User: How can a nanobody grip a patch of bacterial peptide deformylase where greasy side chains, acidic groups and exposed backbone lie side by side across helix, strands and loops?

The target is: MSTLPILKWPDPRLAQPCAPVQDPGTLDQLVTDMFETMYAAPGRGLAAPQVGVMTRLFVMDAGWKTGEMTPLVCINPAIRSASEDLATGEEGCLSVPGVTAQVARARQITLGFTDLSGQPQELALSGAAAIIAQHELDHLDGVMHFDRLEEAARAALLAEYDRARGA

The starting nanobody is: QVQLVESGGGLVQAGGSLRLSCAASGFSYRGLFMGWYRQAPGKQRELVAAIIGDNLPKYADFVKGRFTISRGNAKNTVYLQMNSLSVEDTAVYYCATVSPGVLDNSISRYWGQGTQVTVSS

Co-folded model of the target and the binder:
């Protein structure tokens, strides 16, 4: 087990779509390292491209910071349905440290994915779990949380980020 | 139906050791998560240790290296080796798992009946 380096914006891999996983059975070590990396950061979600692995895989644990651990591994995920009702909330990103954005997401989604055993799963998610899953799924498509903002807000966030990191 | 059966609790002197075990049954899928929680009188239930997948342990800060979580040869069994016990460790210890997926608002959490650990000074 080891932590992996987390890529920081503007690394171009963060803007690239990821390839589907063909064999979930090869992912055990990567998943273990991604969970360790996520918990150490700390974060509640981590997508494979954030650690330089360009495959459609993310991990999350919406409840771990309050002791209600709910780890989830999502391979080849897709949103099957999403509520029209939206919630706007504060999102941080481990690849854009030091800044946050107010991002609108569906309050409820149905998420389809393959688990580590290779079995299809479908979960109804709401609250923090729905928000995190949408955030991590975006990473697999090369979409950052700031890409969900209006142009002026996006520019302001990126300027704040550049100041925070000394660019 | 999912069942979790804890064993290994009991009375032990401060500085002593106990090994708890939990056997899960009724799953068609071994959960990604198995964990131990405890509840002392007058306190809220709190995480002690968890194992994610086959081999990633996670411990509460108060464990401080004294406890070790592991899976047995049968993947449906988890152990908690508790060493250097103190009176503050006295509690009912519960084994827990979840359905495959997220607990928060959409998935059932399953608990055992609990096993009492009492540490005397």
């Amino acid at each position: 087990m080891s932590t992996l380096p987390i890529l920081k914006w503007p690394d171009p891999r963060l803007a690239q779509p990821c390839a589907p996983v063909q064999d979930p059975g090869t992912l055990d070590q990567l998943v273990t390292d991604m969970f360790e990396t996520m918990y150490a950061a700390p974060g509640r979600g981590l997508a494979a491209p954030q650690v330089g692995v360009m495959t459609r895989l993310f991990v999350m644990d919406a409840g771990w910071k309050t002791g209600e651990m709910t780890p989830l591994v999502c391979i080849n995920p897709a949103i099957r349905s999403a509520s029209e009702d939206l919630a706007t909330g504060e999102e941080g990103c481990l690849s854009v440290p030091g800044v946050t954005a107010q991002v609108a997401r569906a309050r409820q989604i149905t998420l389809g994915f393959t688990d580590l055993s290779g079995q299809p799963q479908e979960l109804a998610l709401s609250g923090a779990a729905a928000i995190i899953a949408q955030h991590e799924l975006d990473h697999l498509d090369g979409v950052m949380h700031f890409d969900r903002l209006e142009e002026a807000a996006r520019a302001a966030l990126l300027a704040e980020y550049d100041r925070a990191r000394g660019a | 139906q999912v069942q979790l059966v804890e064993s290994g609790g009991g009375l032990v002197q401060a500085g002593g050791s106990l090994r708890l075990s939990c056997a899960a049954s009724g799953f068609s899928y071994r959960g990604l998560f198995m964990g131990w929680y405890r509840q002392a009188p007058g306190k809220q239930r709190e995480l002690v240790a968890a194992i994610i997948g086959d081999n990633l342990p996670k411990y509460a800060d108060f464990v401080k290296g004294r406890f070790t979580i592991s899976r047995g040869n049968a993947k449906n069994t988890v152990y908690l080796q508790m060493n250097s016990l103190s009176v503050e460790d006295t509690a009912v210890y519960y084994c827990a798992t979840v359905s495959p997926g997220v607990l928060d608002n959409s998935i059932s959490r399953y608990w055992g009946q609990g096993t009492q650990v009492t540490v005397s000074s």

Reply: It has to cover nonpolar surface while compensating any polar groups it cuts off from water. All structures and outcomes here are computed by a structural model, so they are plausible but unmeasured. Numbering runs sequentially along each chain, without an antibody scheme. Each mutant is built on and compared with the template, the best nanobody so far.

User: What does Ala50 to Met do in CDR2?

Reply: The modelled interface deteriorates sharply. Ala50 rests against target Met69, whereas the mutant cannot be placed reliably. There is probably too little room for a long side chain.

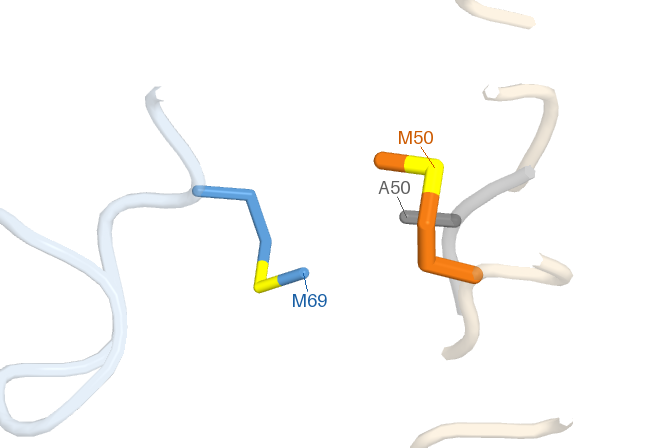
Ala50 to Met beside target Met69, with the old side chain gray, the new one orange and target residues blue. Here and below, any dashes link polar atoms that lie close in one sampled model; only those that persist from model to model count as bonds in the text.

User: And Gly53 to Leu, in the same loop?

Reply: Computed binding goes up, and this mutant becomes the template. Glycine makes no lasting contact, while leucine lies against Val31 and Thr32 on the target helix. An unfavorable approach between binder Asp54 and target Asp28 also disappears, so both packing and reduced repulsion may contribute.

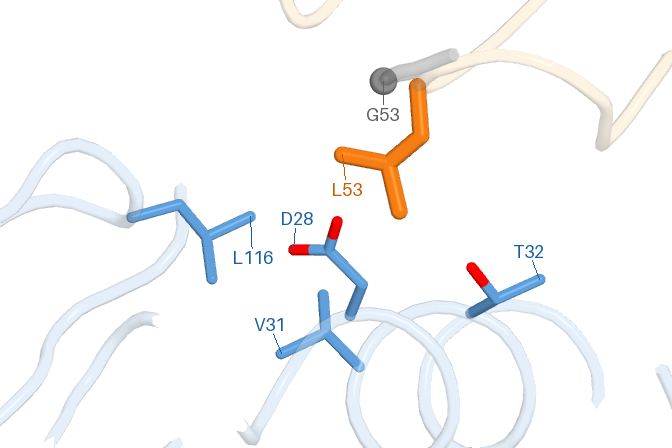
Gly53 to Leu, with target Asp28, Val31 and Thr32.

User: What about Phe33 to Glu, Ile52 to Glu and Leu53 to Tyr together?

Reply: The combination is predicted to be severely deleterious, and no dependable binding arrangement emerges. In the template, Phe33 covers target Met69 and Pro71, Ile52 meets target Phe35, Tyr39 and Met69, and Leu53 lies on the helix. Burying two carboxylates there is probably costly, though no single mutation can be blamed.

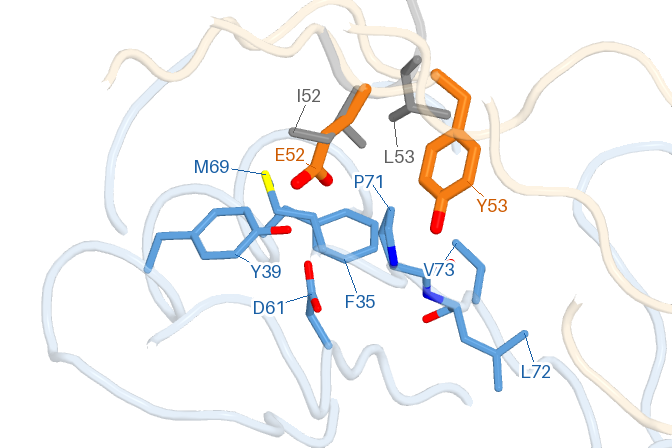
Leu53 to Tyr and Ile52 to Glu, laid onto the template's pose near target Phe35, Tyr39, Met69 and Pro71.

User: How does Pro100 to Leu fare in CDR3?

Reply: The modelled interface improves, and Leu100 joins the template. Proline touches target Leu123, while leucine spans both Gln121 and Leu123, plausibly burying more of that strand. Binder Leu56 also gains contact with target Tyr39.

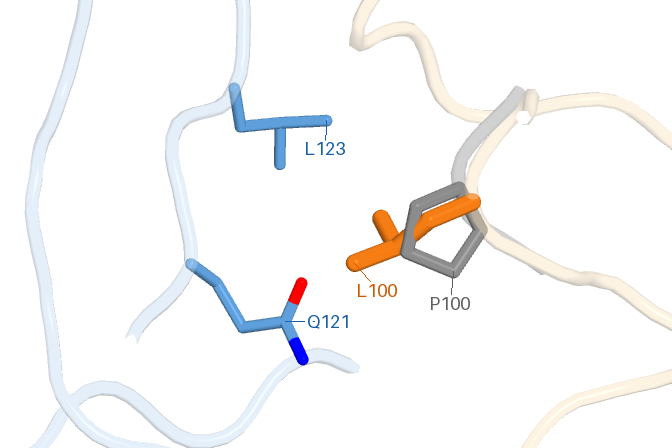
Pro100 to Leu, with target Gln121 and Leu123.

User: And Arg109 to Pro, further along CDR3?

Reply: Computed binding goes down, so arginine stays. It forms a salt bridge with target Glu68 and hydrogen bonds to the target backbone at Glu68 and Met69. Proline can do neither and merely leans on Glu68. New contacts from binder Tyr37 and Ile107 apparently fail to compensate.

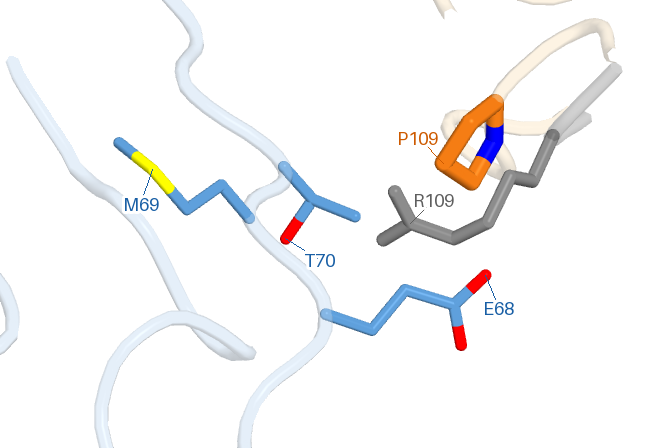
Arg109 to Pro, with target Glu68, Met69 and Thr70.

User: What happens with Asn105 to Pro?

Reply: This CDR3 mutation is predicted to be deleterious and is left out. The backbone hydrogen bond with target Ala124 survives, while packing shifts from target Glu122 to Leu123. These contacts do not explain the loss, though proline's rigidity might strain the loop.

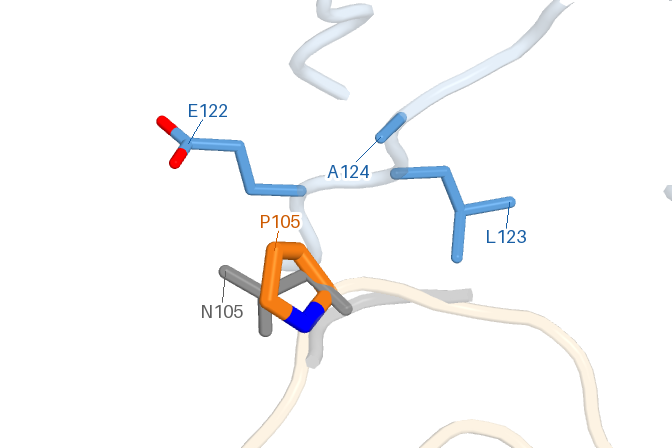
Asn105 to Pro, with target Glu122, Leu123 and Ala124.

User: What about Lys58 to Ala, in CDR2?

Reply: Computed binding holds roughly steady, and the template keeps lysine. Lys58 lies against target Tyr39 and Met69, while alanine only grazes Met69. Lysine's packing therefore seems to bring little net benefit.

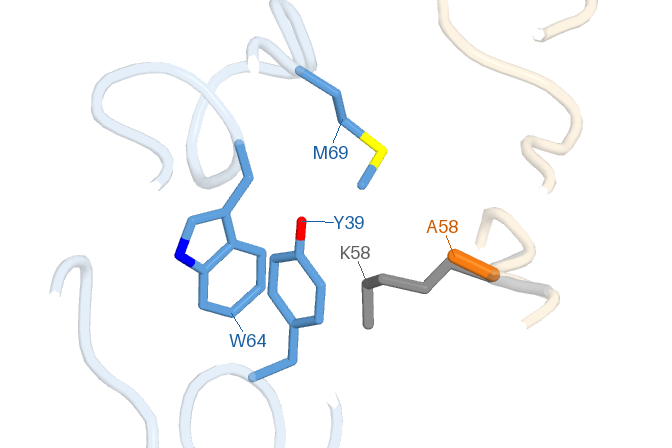
Lys58 to Ala, with target Tyr39, Trp64 and Met69.

User: And Leu32 to Tyr, in CDR1?

Reply: It is predicted to be neutral, so leucine remains. Tyrosine keeps the contacts with target Pro71 and Leu72, adds target Val73 and Leu116, and hydrogen bonds to the latter's backbone. The cost of stripping water from its hydroxyl may cancel those gains.

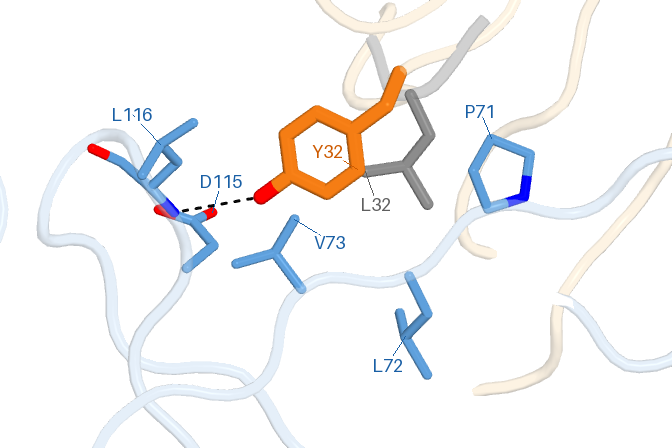
Leu32 to Tyr, with target Pro71, Leu72, Val73 and Leu116.

User: What does Phe33 to Leu do next door?

Reply: The modelled interface deteriorates, and phenylalanine is retained. Both side chains reach target Met69 and Pro71, so the partners alone offer no explanation. A broad, flat ring may fit against methionine and proline better than a branched chain does.

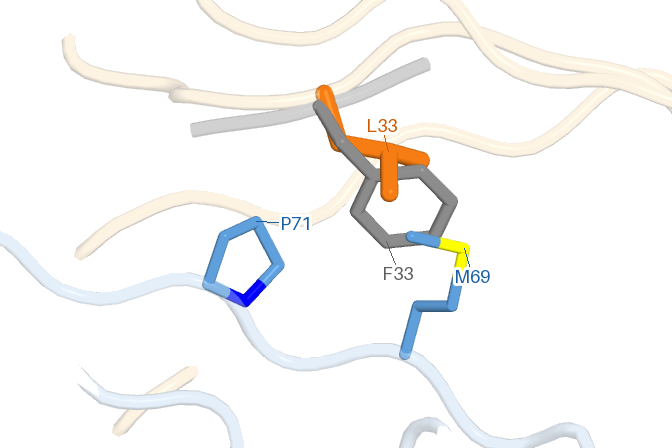
Phe33 to Leu, with target Met69 and Pro71.

User: How about Leu56 to Asn, in CDR2?

Reply: Computed binding goes down steeply, leaving the template unchanged. Leucine nestles among target Met1, Phe35, Glu36 and Tyr39. Asparagine instead touches target Thr32 and hydrogen bonds to its backbone, apparently a poor trade for filling that largely nonpolar hollow.

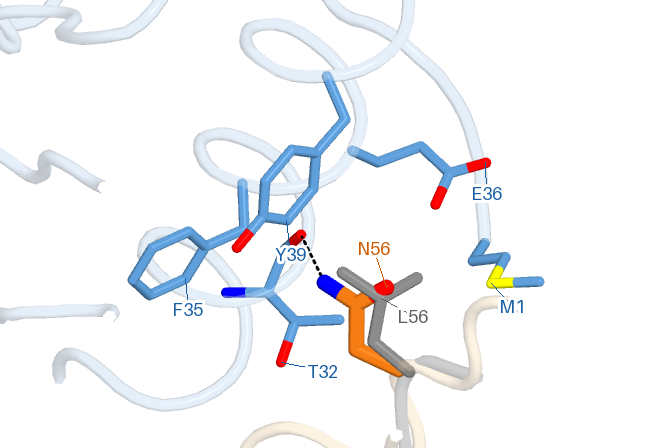
Leu56 to Asn, with target Met1, Thr32, Phe35, Glu36 and Tyr39.

User: What comes of combining Tyr29 to Ser, Asn55 to Thr and Lys58 to Phe?

Reply: The set is predicted to be beneficial, and all three enter the template. Position 29 in CDR1 loses a faint touch on target Ser117, and position 55 in CDR2 still just brushes target Met1 and Thr32. Position 58 exchanges target Tyr39 for Trp64 while keeping Met69. Aromatic packing is a plausible cause, but the three effects cannot be separated.

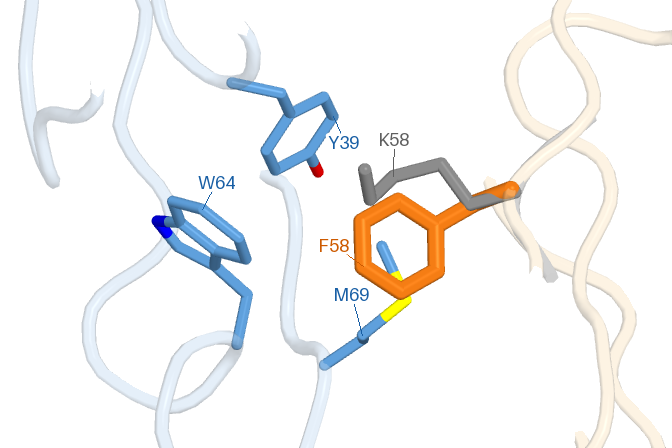
Lys58 to Phe, with target Tyr39, Trp64 and Met69.

User: And Phe58 to Trp?

Reply: The modelled interface is about as good as before, so Phe58 stays. Either ring sits against target Trp64 and Met69, and the extra bulk appears tolerated without reward.

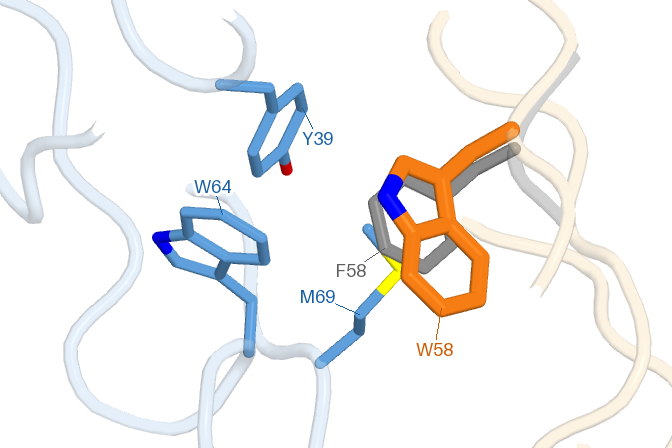
Phe58 to Trp, with target Tyr39, Trp64 and Met69.

User: What about Asn105 to Ser?

Reply: The prediction is neutral, and asparagine remains. Like proline, serine shifts from target Glu122 to Leu123 and preserves the backbone bond with target Ala124. This suggests that proline's penalty comes from its ring rather than from losing the asparagine side chain.

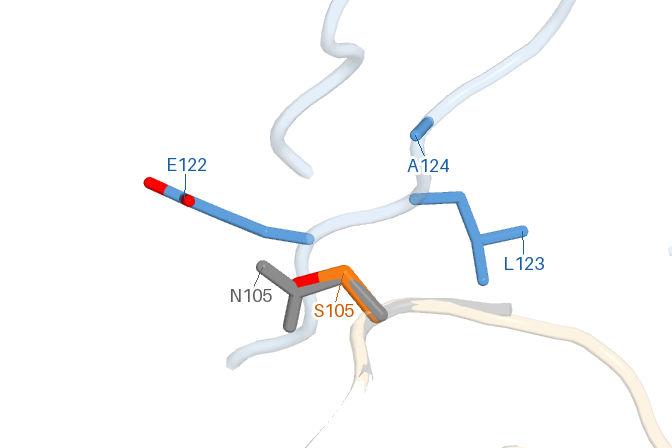
Asn105 to Ser, with target Glu122, Leu123 and Ala124.

User: How do Leu53 to Gly, Asn105 to Ser and Arg109 to Thr fare together?

Reply: The modelled interface deteriorates greatly, and none is kept. Glycine gives up leucine's contacts with target Val31, Thr32 and Phe35. Threonine replaces the salt bridge to target Glu68 with a hydrogen bond and loses arginine's bond to the target backbone. Serine still pairs with target Ala124 and is neutral alone, so suspicion falls on the other two.

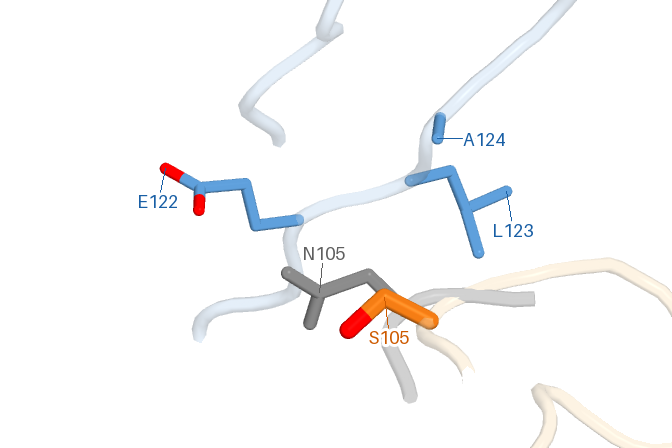
Asn105 to Ser within the triple mutant, with target Glu122, Leu123 and Ala124.

User: And Arg30 to Gly with Leu56 to Pro and Ile107 to Val?

Reply: This mutant is predicted to be strongly deleterious and is set aside. CDR1 loses the salt bridge from Arg30 to target Asp28. Pro56 keeps target Met1 and Glu36 but misses Phe35 and Tyr39, while Val107 still meets target Leu123. The first two mutations look likelier culprits, though neither is isolated.

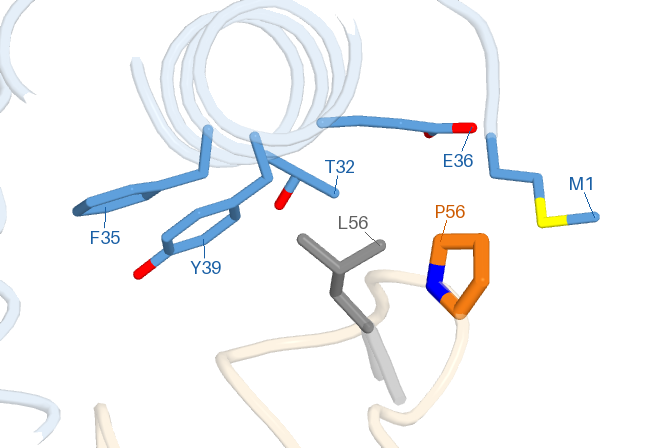
Leu56 to Pro, with target Met1, Phe35, Glu36 and Tyr39.

User: What does Leu56 to Tyr do?

Reply: Computed binding goes down by a wide margin, so leucine stays. Tyrosine retains target Met1, Glu36 and Tyr39 but, like asparagine and proline, loses target Phe35. The hollow seems to need a particular nonpolar shape that size alone cannot supply.

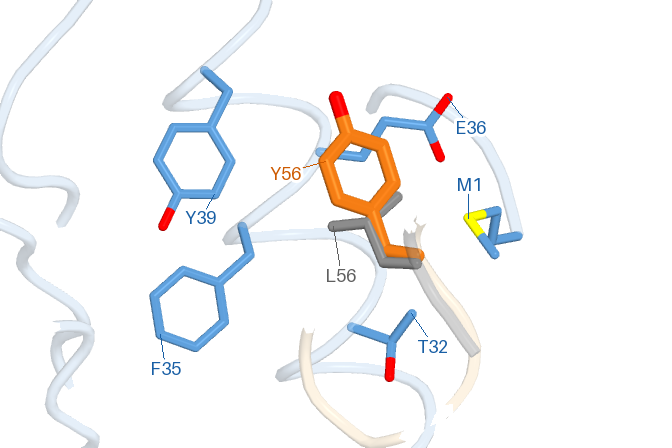
Leu56 to Tyr, with target Met1, Phe35, Glu36 and Tyr39.

User: What about Leu53 to Asn, Pro57 to Asn and Ser106 to Lys?

Reply: Together they are predicted to be neutral, and the template stands. Asn53 replaces leucine's helix packing with hydrogen bonds to target Asp28 and Thr32. Position 57 lets go of target Met1, and position 106 still only skims target Leu123. Polar bonding may thus substitute for packing at 53, although the accompanying mutations blur the comparison.

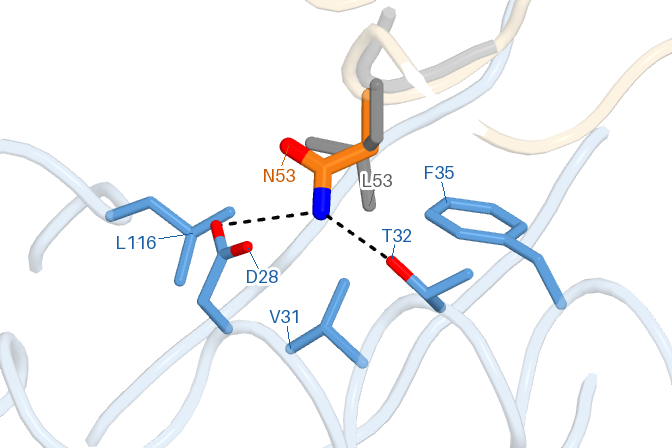
Leu53 to Asn, with target Asp28, Val31, Thr32 and Phe35.

User: Which design ranks highest overall?

Reply: The one carrying Tyr29 to Ser, Gly53 to Leu, Asn55 to Thr, Lys58 to Phe and Pro100 to Leu. Its computed binding is far better than the starting nanobody's, and its interface is modelled with confidence.

Its sequence is: QVQLVESGGGLVQAGGSLRLSCAASGFSSRGLFMGWYRQAPGKQRELVAAIILDTLPFYADFVKGRFTISRGNAKNTVYLQMNSLSVEDTAVYYCATVSLGVLDNSISRYWGQGTQVTVSS

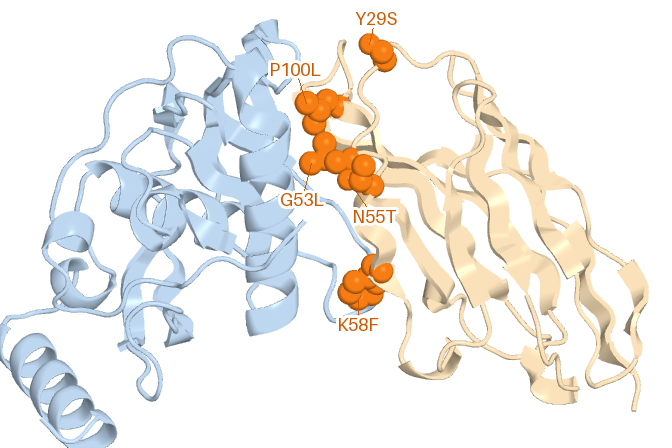
The whole complex, with the target pale blue, the binder pale orange and side chains that differ from the start as orange spheres.

User: So what does this target want from a binder?

Reply: The predictions favor a closely fitted nonpolar core. Binder Phe33, Ile52 and framework Leu47 surround target Met69, joined by an aromatic ring at 58 that also reaches target Trp64. Against the target helix, they favor leucine at 56 and a side chain at 53 that packs or perhaps hydrogen bonds. Binder Leu100 covers target Phe113, Gln121 and Leu123 on the strands.

Around that core, they favor Arg109 opposite target Glu68, possibly Arg30 opposite target Asp28, and asparagine or serine at 105, whose backbone pairs with target Ala124. They disfavor bulk at 50, leucine at 33, proline at 105 or 109, polar or differently shaped residues at 56, and probably acidic side chains at 33 and 52.